Engineer: This site mixes greasy patches of leucine, valine and methionine with charged arginines and glutamates. A binder has to cover the first kind of surface without burying the second unpaired. Our target is a DUF4926 domain-containing protein from Xanthomonadaceae, and our binder is a nanobody, with each chain numbered sequentially.

Target: MSAIRELDVVRVISLEGMRCGLEERYARAPRIGDIAAVVMLLRAPKHADGYLCECVAEDGATCWLATFPRGSIEAVVATP

Starting nanobody: QVQLVESGGGLVQAGDSLRVSCAGSGFTDSIFLMGWFRQAPGKEREFVASILITGTIDYADSVRGRFTISRDNAESMMYLQMNSLKPEDTAVYYCAAWTVAVDDSGWYPRIDYWGQGTQVTVSS

Backbone model:
């Protein structure tokens, strides 16, 4: 089991515990299967870790920004 | 505490350029996105542009190609260069900062900080 770090690429495997901001200016919500980059690791006393993730469309625009718990994302394993 | 202060607004003619600035202070830990909103009289506040800490930039369609957002992290400054101004761009321009917060349901992003606004008026 590998730790997820800032700038890691992850896949969304669950929407449980996912949250978006109230200003919904992005084109769509996260979907299972999306590929995203971890923008920020989120830690605080007495709270589980969180992961702020960005999904970018093919044209370079942001699809969404959202926070996920560890169990809702998995690291994308790079092949050598 | 984070404070955001806009400056550089004014009265200009249609077709002119103007640069507004946002000075930040007291930045701590969790700001991941900064941006500009605007509000014309009698209208709702609308998104103009944003820049992510990773460098990704987004624009509202109404300003794309005319406005350029930039940031100087060393000086805690954000800029909005506004070219080819139209009377429809007349508004109070606000800078904003998004942070992450946490509650009993977990982490979530939100806008936590707003500046007081700077007036931009474009006459025909």

Analyst: All structures and binding effects here are computed, not measured.

Engineer: The first design makes the nanobody replacements W98E and I111L in CDR3. W98 grazes target R25, and I111 has no steady contact. True or false: binding changes very little.

Analyst: True, as predicted, so the starting nanobody remains the current lead. E98 forms a salt bridge with target R25, but nanobody S50 loses its hydrogen bond to that arginine. The changes may cancel.

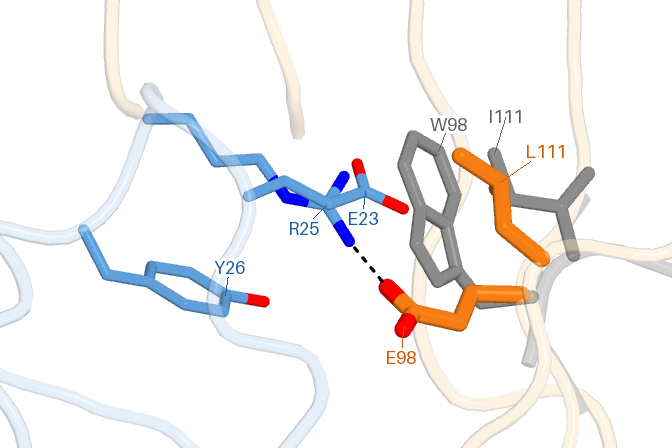
W98E and I111L near target E23, R25 and Y26, with old side chains gray, new ones orange and target residues blue. These views use one predicted model apiece and draw its polar contacts as dashes; the discussion ignores those that don't recur across predictions.

Engineer: How would binding shift with F32R and Y108E? F32 in CDR1 rests on target L52, and Y108 in CDR3 on target R19.

Analyst: It would likely weaken greatly. No reliable pose emerges, so the new contacts are unknown. Exchanging two interface aromatics for charges probably sacrifices useful packing.

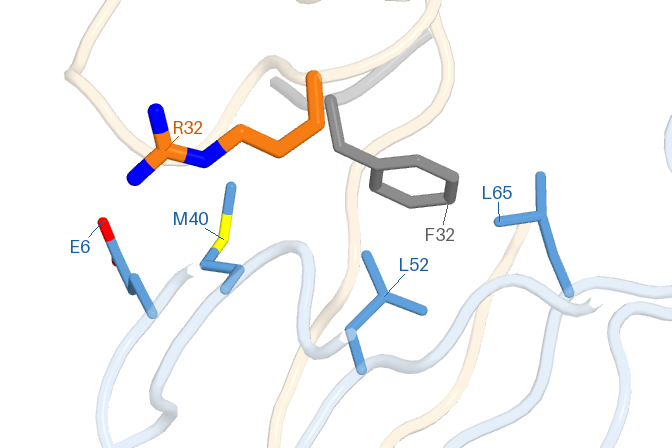
F32R laid onto the earlier pose, near target M40, L52 and L65.

Engineer: Choose a label for V100P, P109E and I111L: beneficial, detrimental or neutral. V100 touches target L42, P109 touches target C20, and I111 makes no lasting contact.

Analyst: Strongly detrimental, by prediction. P100 still meets target L42, while E109 hydrogen-bonds to the target's G21 backbone and lies against its L52. Placing a carboxylate beside leucine may be the cost.

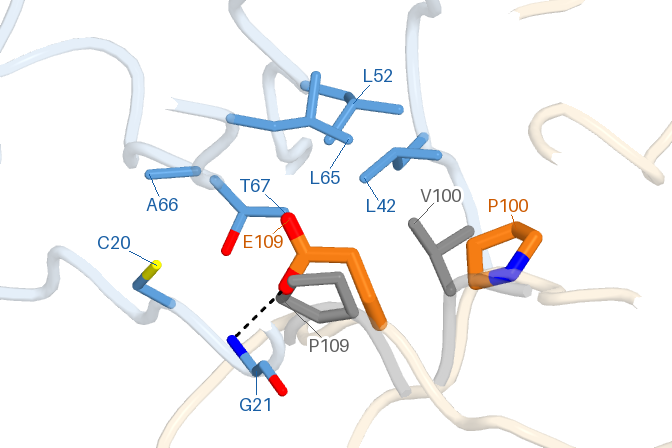
P109E and V100P among target G21, L42 and L52.

Engineer: Are I57L in CDR2 and I111L a gain or a loss? Neither isoleucine holds steady contact with the target.

Analyst: A predicted gain, and this design becomes the current lead. Neither leucine makes steady contact either, so the contacts don't explain it.

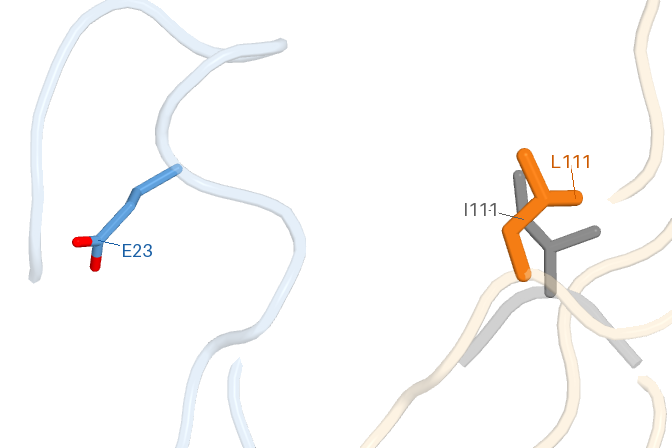
I111L near target E23.

Engineer: In CDR2, S50 hydrogen-bonds to target R25, and in CDR3, D103 forms a salt bridge with target R19. True or false: S50Y with D103N makes little difference.

Analyst: False; modelled binding deteriorates. Y50 hydrogen-bonds to target Y26 and T62, but uncharged N103 only brushes target H47. The new bonds apparently cannot repay the loss of two arginine partners.

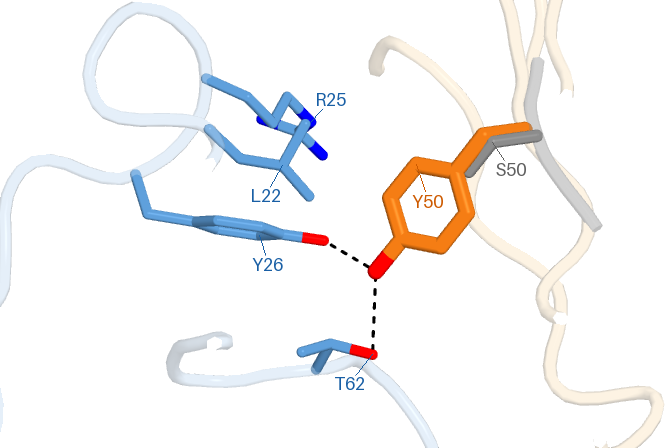
S50Y among target R25, Y26 and T62.

Engineer: What happens with W98E, V100P and R110K? W98 now lies against target L22 and R25, V100 against target L42 and L52, and R110 has no stable partner.

Analyst: Predicted binding hardly shifts, so the current lead stays. E98 pairs with target R25, P100 covers target M40 and L42, and K110 stays free. Nanobody S50 again loses its hydrogen bond, suggesting another even exchange.

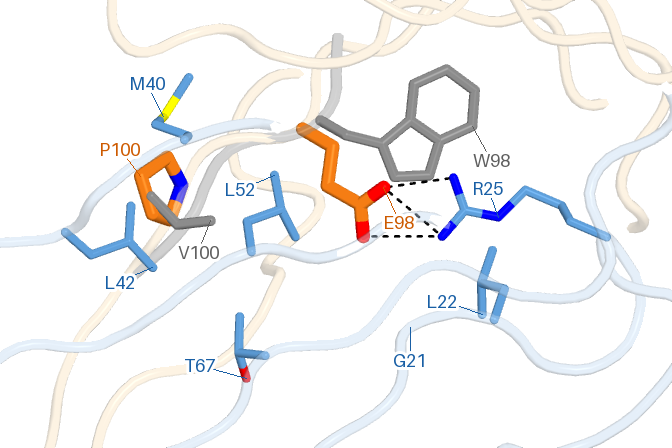
V100P and W98E near target R25, M40 and L42.

Engineer: Which label fits S30D with L52F? S30 skims target M40, while the nanobody's L52, in CDR2, sits on target V39, E54 and L65.

Analyst: Detrimental, with a large predicted drop. D30 has no steady contact. F52 keeps target E54 and L65 but loses V39, and nanobody I53 and T56 lose contacts too. The ring may unsettle CDR2, though the added charge could contribute.

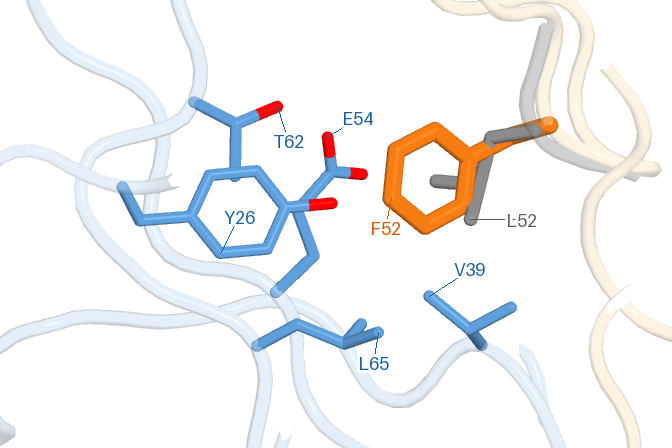
L52F near target V39, E54 and L65.

Engineer: S50 bonds to target R25, and V102 leans on target H47. Is S50A with V102S a gain or a loss?

Analyst: A heavy predicted loss. S102 still reaches the histidine, but A50 lacks a hydroxyl for the arginine, and nanobody T56 lets go of target E54. Weakened polar contacts are a plausible cause.

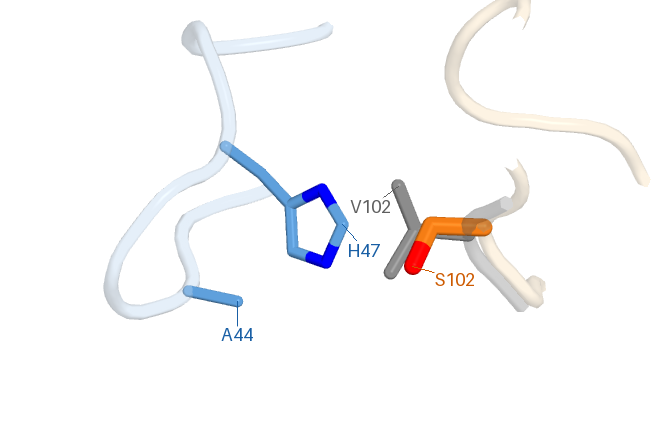
V102S beside target A44 and H47.

Engineer: G106 hydrogen-bonds through its backbone to target R19, which Y108 also touches. True or false: G106Q with Y108W leaves binding much the same.

Analyst: False; computed binding declines. Both new residues contact that arginine, Q106 with a hydrogen bond, but nanobody D103 loses its salt bridge to it. The extra bulk may displace the charged partner.

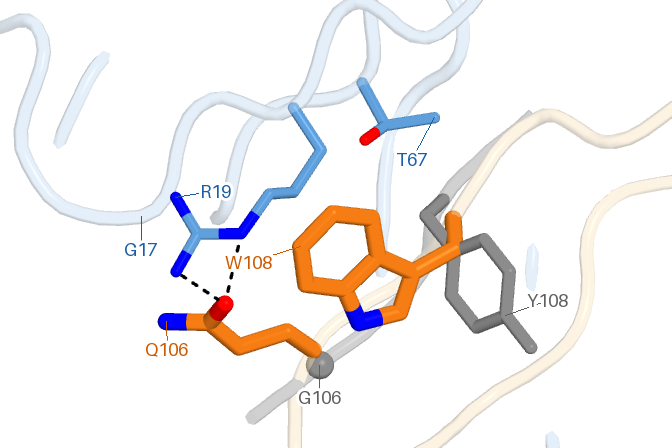
G106Q and Y108W around target R19.

Engineer: How would binding respond to S30G, G106L and P109L? S30 grazes target M40, G106 bonds to target R19, and P109 rests on target C20 and L22.

Analyst: It would probably weaken. G30 has no steady contact, L106 lies on target G17 and R19 without the backbone bond, and L109 moves to target G21, L52 and L65. Glycine and proline may give CDR3 a shape that leucines cannot maintain.

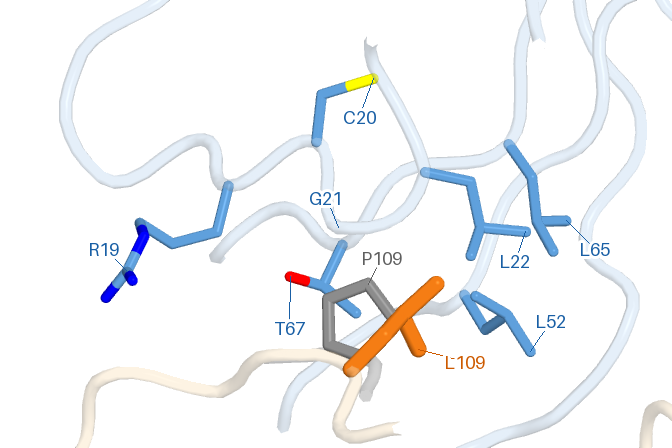
P109L among target G21, L52 and L65.

Engineer: Label F32I with G106E. F32 spans target L22, M40 and L52 in the current lead, and G106 has its backbone bond to target R19.

Analyst: Severely detrimental in the prediction, and the pose shifts. I32 retains only target L52, while E106 meets target H47 instead of pairing with R19. Losing both the broad ring and the flexible glycine may unseat the loops.

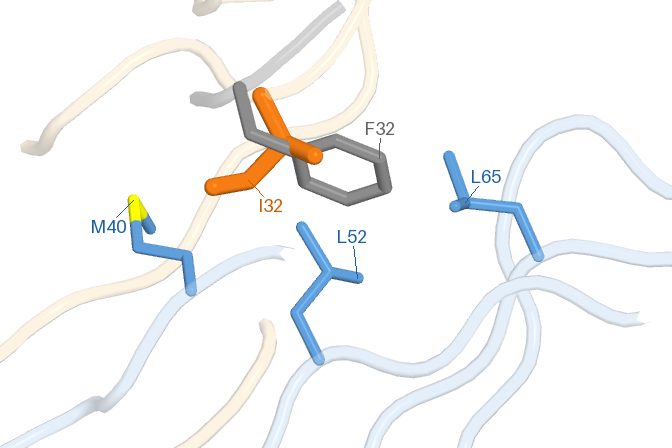
F32I near target M40, L52 and L65, with the old binder laid onto the new pose.

Engineer: In CDR1, L33 just brushes target R25, Y26 and L65. In CDR2, D58 forms a salt bridge with target R25. Gain or loss for L33M with D58N?

Analyst: A predicted gain, giving a new current lead. M33 settles on target L65, and N58 hydrogen-bonds to both the backbone and side chain of target T62. Flexible methionine and an amide that can donate and accept hydrogen bonds may each fit better, together outweighing the lost bridge.

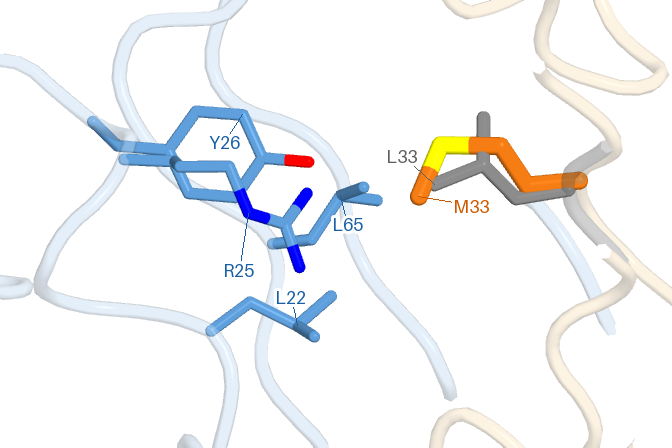
L33M near target R25, Y26 and L65.

Engineer: True or false: F32E, W98E and S105N barely alter binding. F32 touches target L52, W98 covers target L22 and R25, and S105 skims target R19.

Analyst: False; predicted binding falls sharply. E98 bridges to target R25 and N105 still skims target R19, but E32 lies against target L52 and L65. Since earlier designs tolerate W98E, the charge on those leucines is the likelier problem.

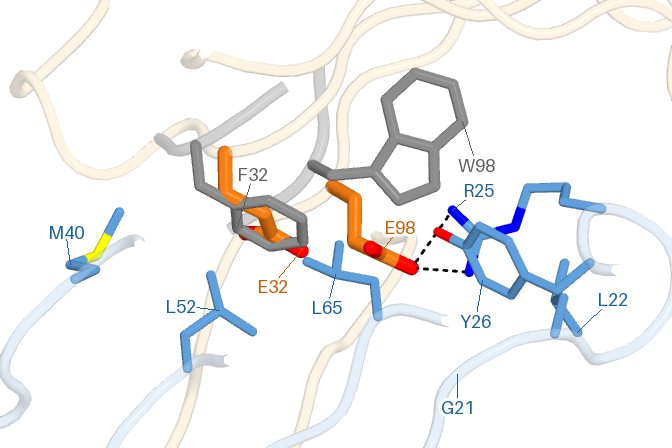
F32E and W98E near target R25, L52 and L65.

Engineer: Which way does binding go with L57M and P109N? L57 grazes target G60 and A61, and P109 now sits on target T67.

Analyst: It is expected to weaken. M57 has no lasting contact, and N109 only brushes target G21, L22, L52 and L65. A polar amide probably fills this largely nonpolar spot less well than proline's ring.

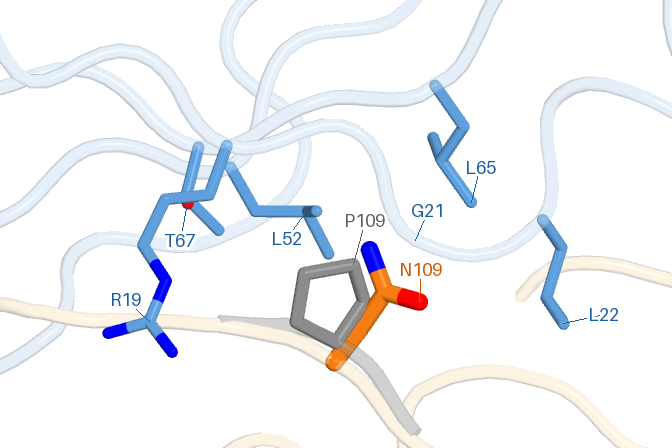
P109N near target G21, L22, L65 and T67.

Engineer: Choose a label for L52V with V100S. The nanobody's L52 contacts target E54 and L65, and V100 contacts target L42 and L52.

Analyst: Neutral, by prediction, leaving the current lead in place. V52 keeps only target E54, and S100 only target L42. The contacts given up seem dispensable here.

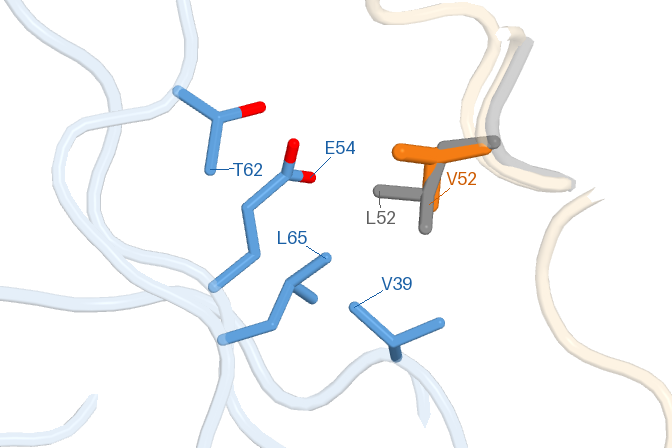
L52V near target E54 and L65.

Engineer: Are I31T, W98E and V100P a gain or a loss? I31 in CDR1 skims target M40, W98 covers target L22 and R25, and V100 touches target L42 and L52.

Analyst: A predicted gain, and this becomes the current lead. T31 has no steady contact, E98 bridges to target R25, and P100 covers target M40 and L42. The nanobody's framework joins in, F37 on target L22 and F47 with a backbone bond to target E24, although M33 leaves target L65. W98E and V100P made no difference alongside R110K; perhaps E98 counts for more once D58 no longer pairs with the same arginine, but T31 could also matter.

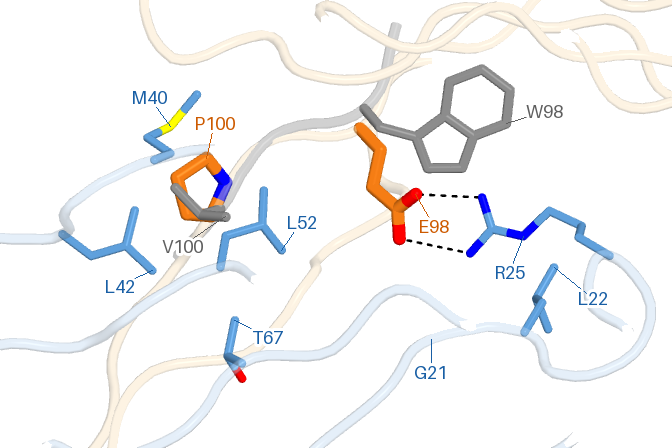
V100P and W98E near target L22, R25, M40 and L42.

Engineer: True or false: L52I, S105N and P109S have little effect. Nanobody L52 touches target E54 and L65, S105 grazes target R19, and P109 now lies across target R19, C20, G21 and T67.

Analyst: False; modelled binding deteriorates badly. I52 keeps only target L65, N105 still grazes target R19, and S109 merely brushes target T67. Losing proline's broad contact is the likeliest reason, though the three effects cannot be separated.

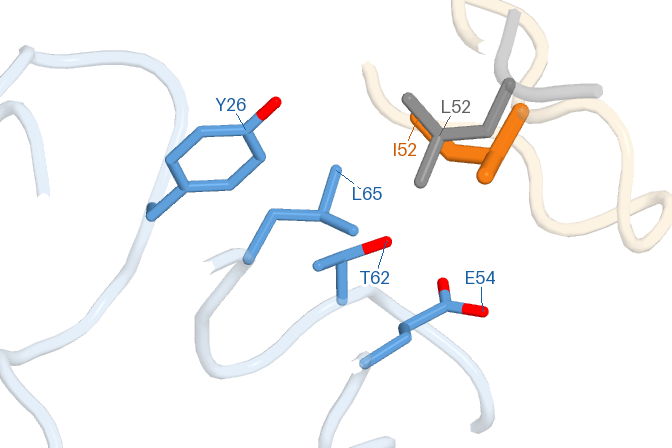
L52I near target E54 and L65.

Engineer: How would binding shift with P100E and Y108F? P100 covers target M40 and L42, and Y108 rests on target R19.

Analyst: It would likely weaken a great deal. F108 stays on the arginine. E100 hydrogen-bonds to target T67 and keeps L42 but leaves M40, while nanobody W107 loses its backbone bond to that threonine. A charge beside leucine may disturb the loop, and the missing tyrosine hydroxyl may also count.

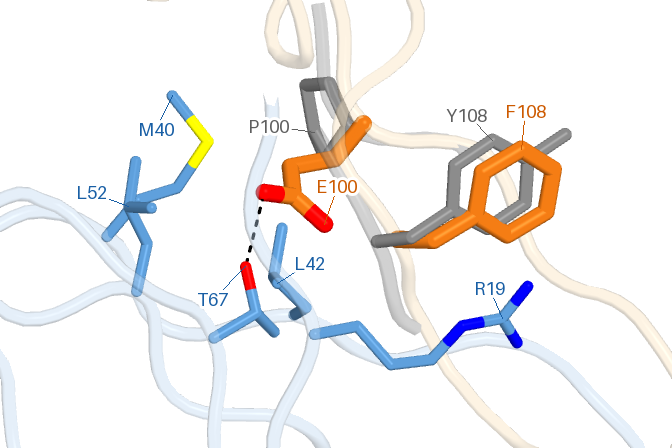
P100E and Y108F near target R19, L42 and T67.

Engineer: Which design is best overall?

Analyst: The current lead, carrying I31T, L33M, I57L, D58N, W98E, V100P and I111L. Its interface is confidently modelled, and its predicted binding is far better than the starting nanobody's.

Final nanobody: QVQLVESGGGLVQAGDSLRVSCAGSGFTDSTFMMGWFRQAPGKEREFVASILITGTLNYADSVRGRFTISRDNAESMMYLQMNSLKPEDTAVYYCAAETPAVDDSGWYPRLDYWGQGTQVTVSS

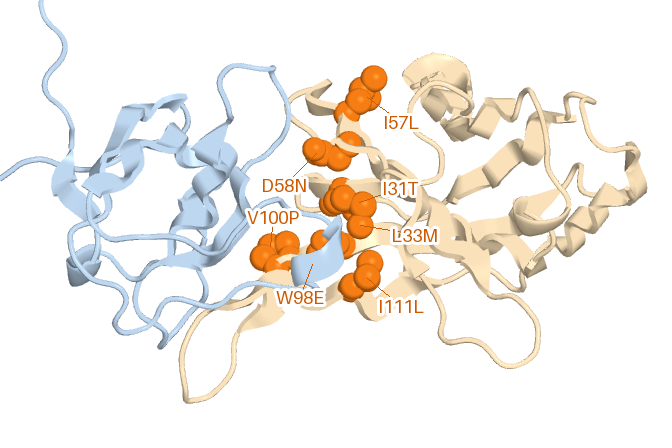
The whole final complex, with the target pale blue, the nanobody pale orange and side chains that differ from the start as orange spheres.

Engineer: What does this target want from a binder?

Analyst: The predictions favor nonpolar cover for its greasy patches: nanobody F32 on target L52 and L65, and a compact, uncharged residue at nanobody position 100, such as proline, on target L42. Nanobody W107 reaches widely across target L42, R43, A44, G50 and T67, though no design tests replacing it.

Around target R19, they favor keeping nanobody D103 for the salt bridge, G106 for the backbone bond, and Y108 and P109 for packing. Target R25 pairs with nanobody E98, and target T62 takes hydrogen bonds from nanobody N58. Nanobody T54 and T56 supply hydrogen bonds to target E54, beside a leucine or valine at nanobody position 52.

The predictions disfavor charges at nanobody positions 32, 100 and 109, and added bulk at 106. Every design replacing F32, S50, G106, Y108 or P109 fares worse in prediction. Those replacements all come with others, so the case for keeping each residue is an inference.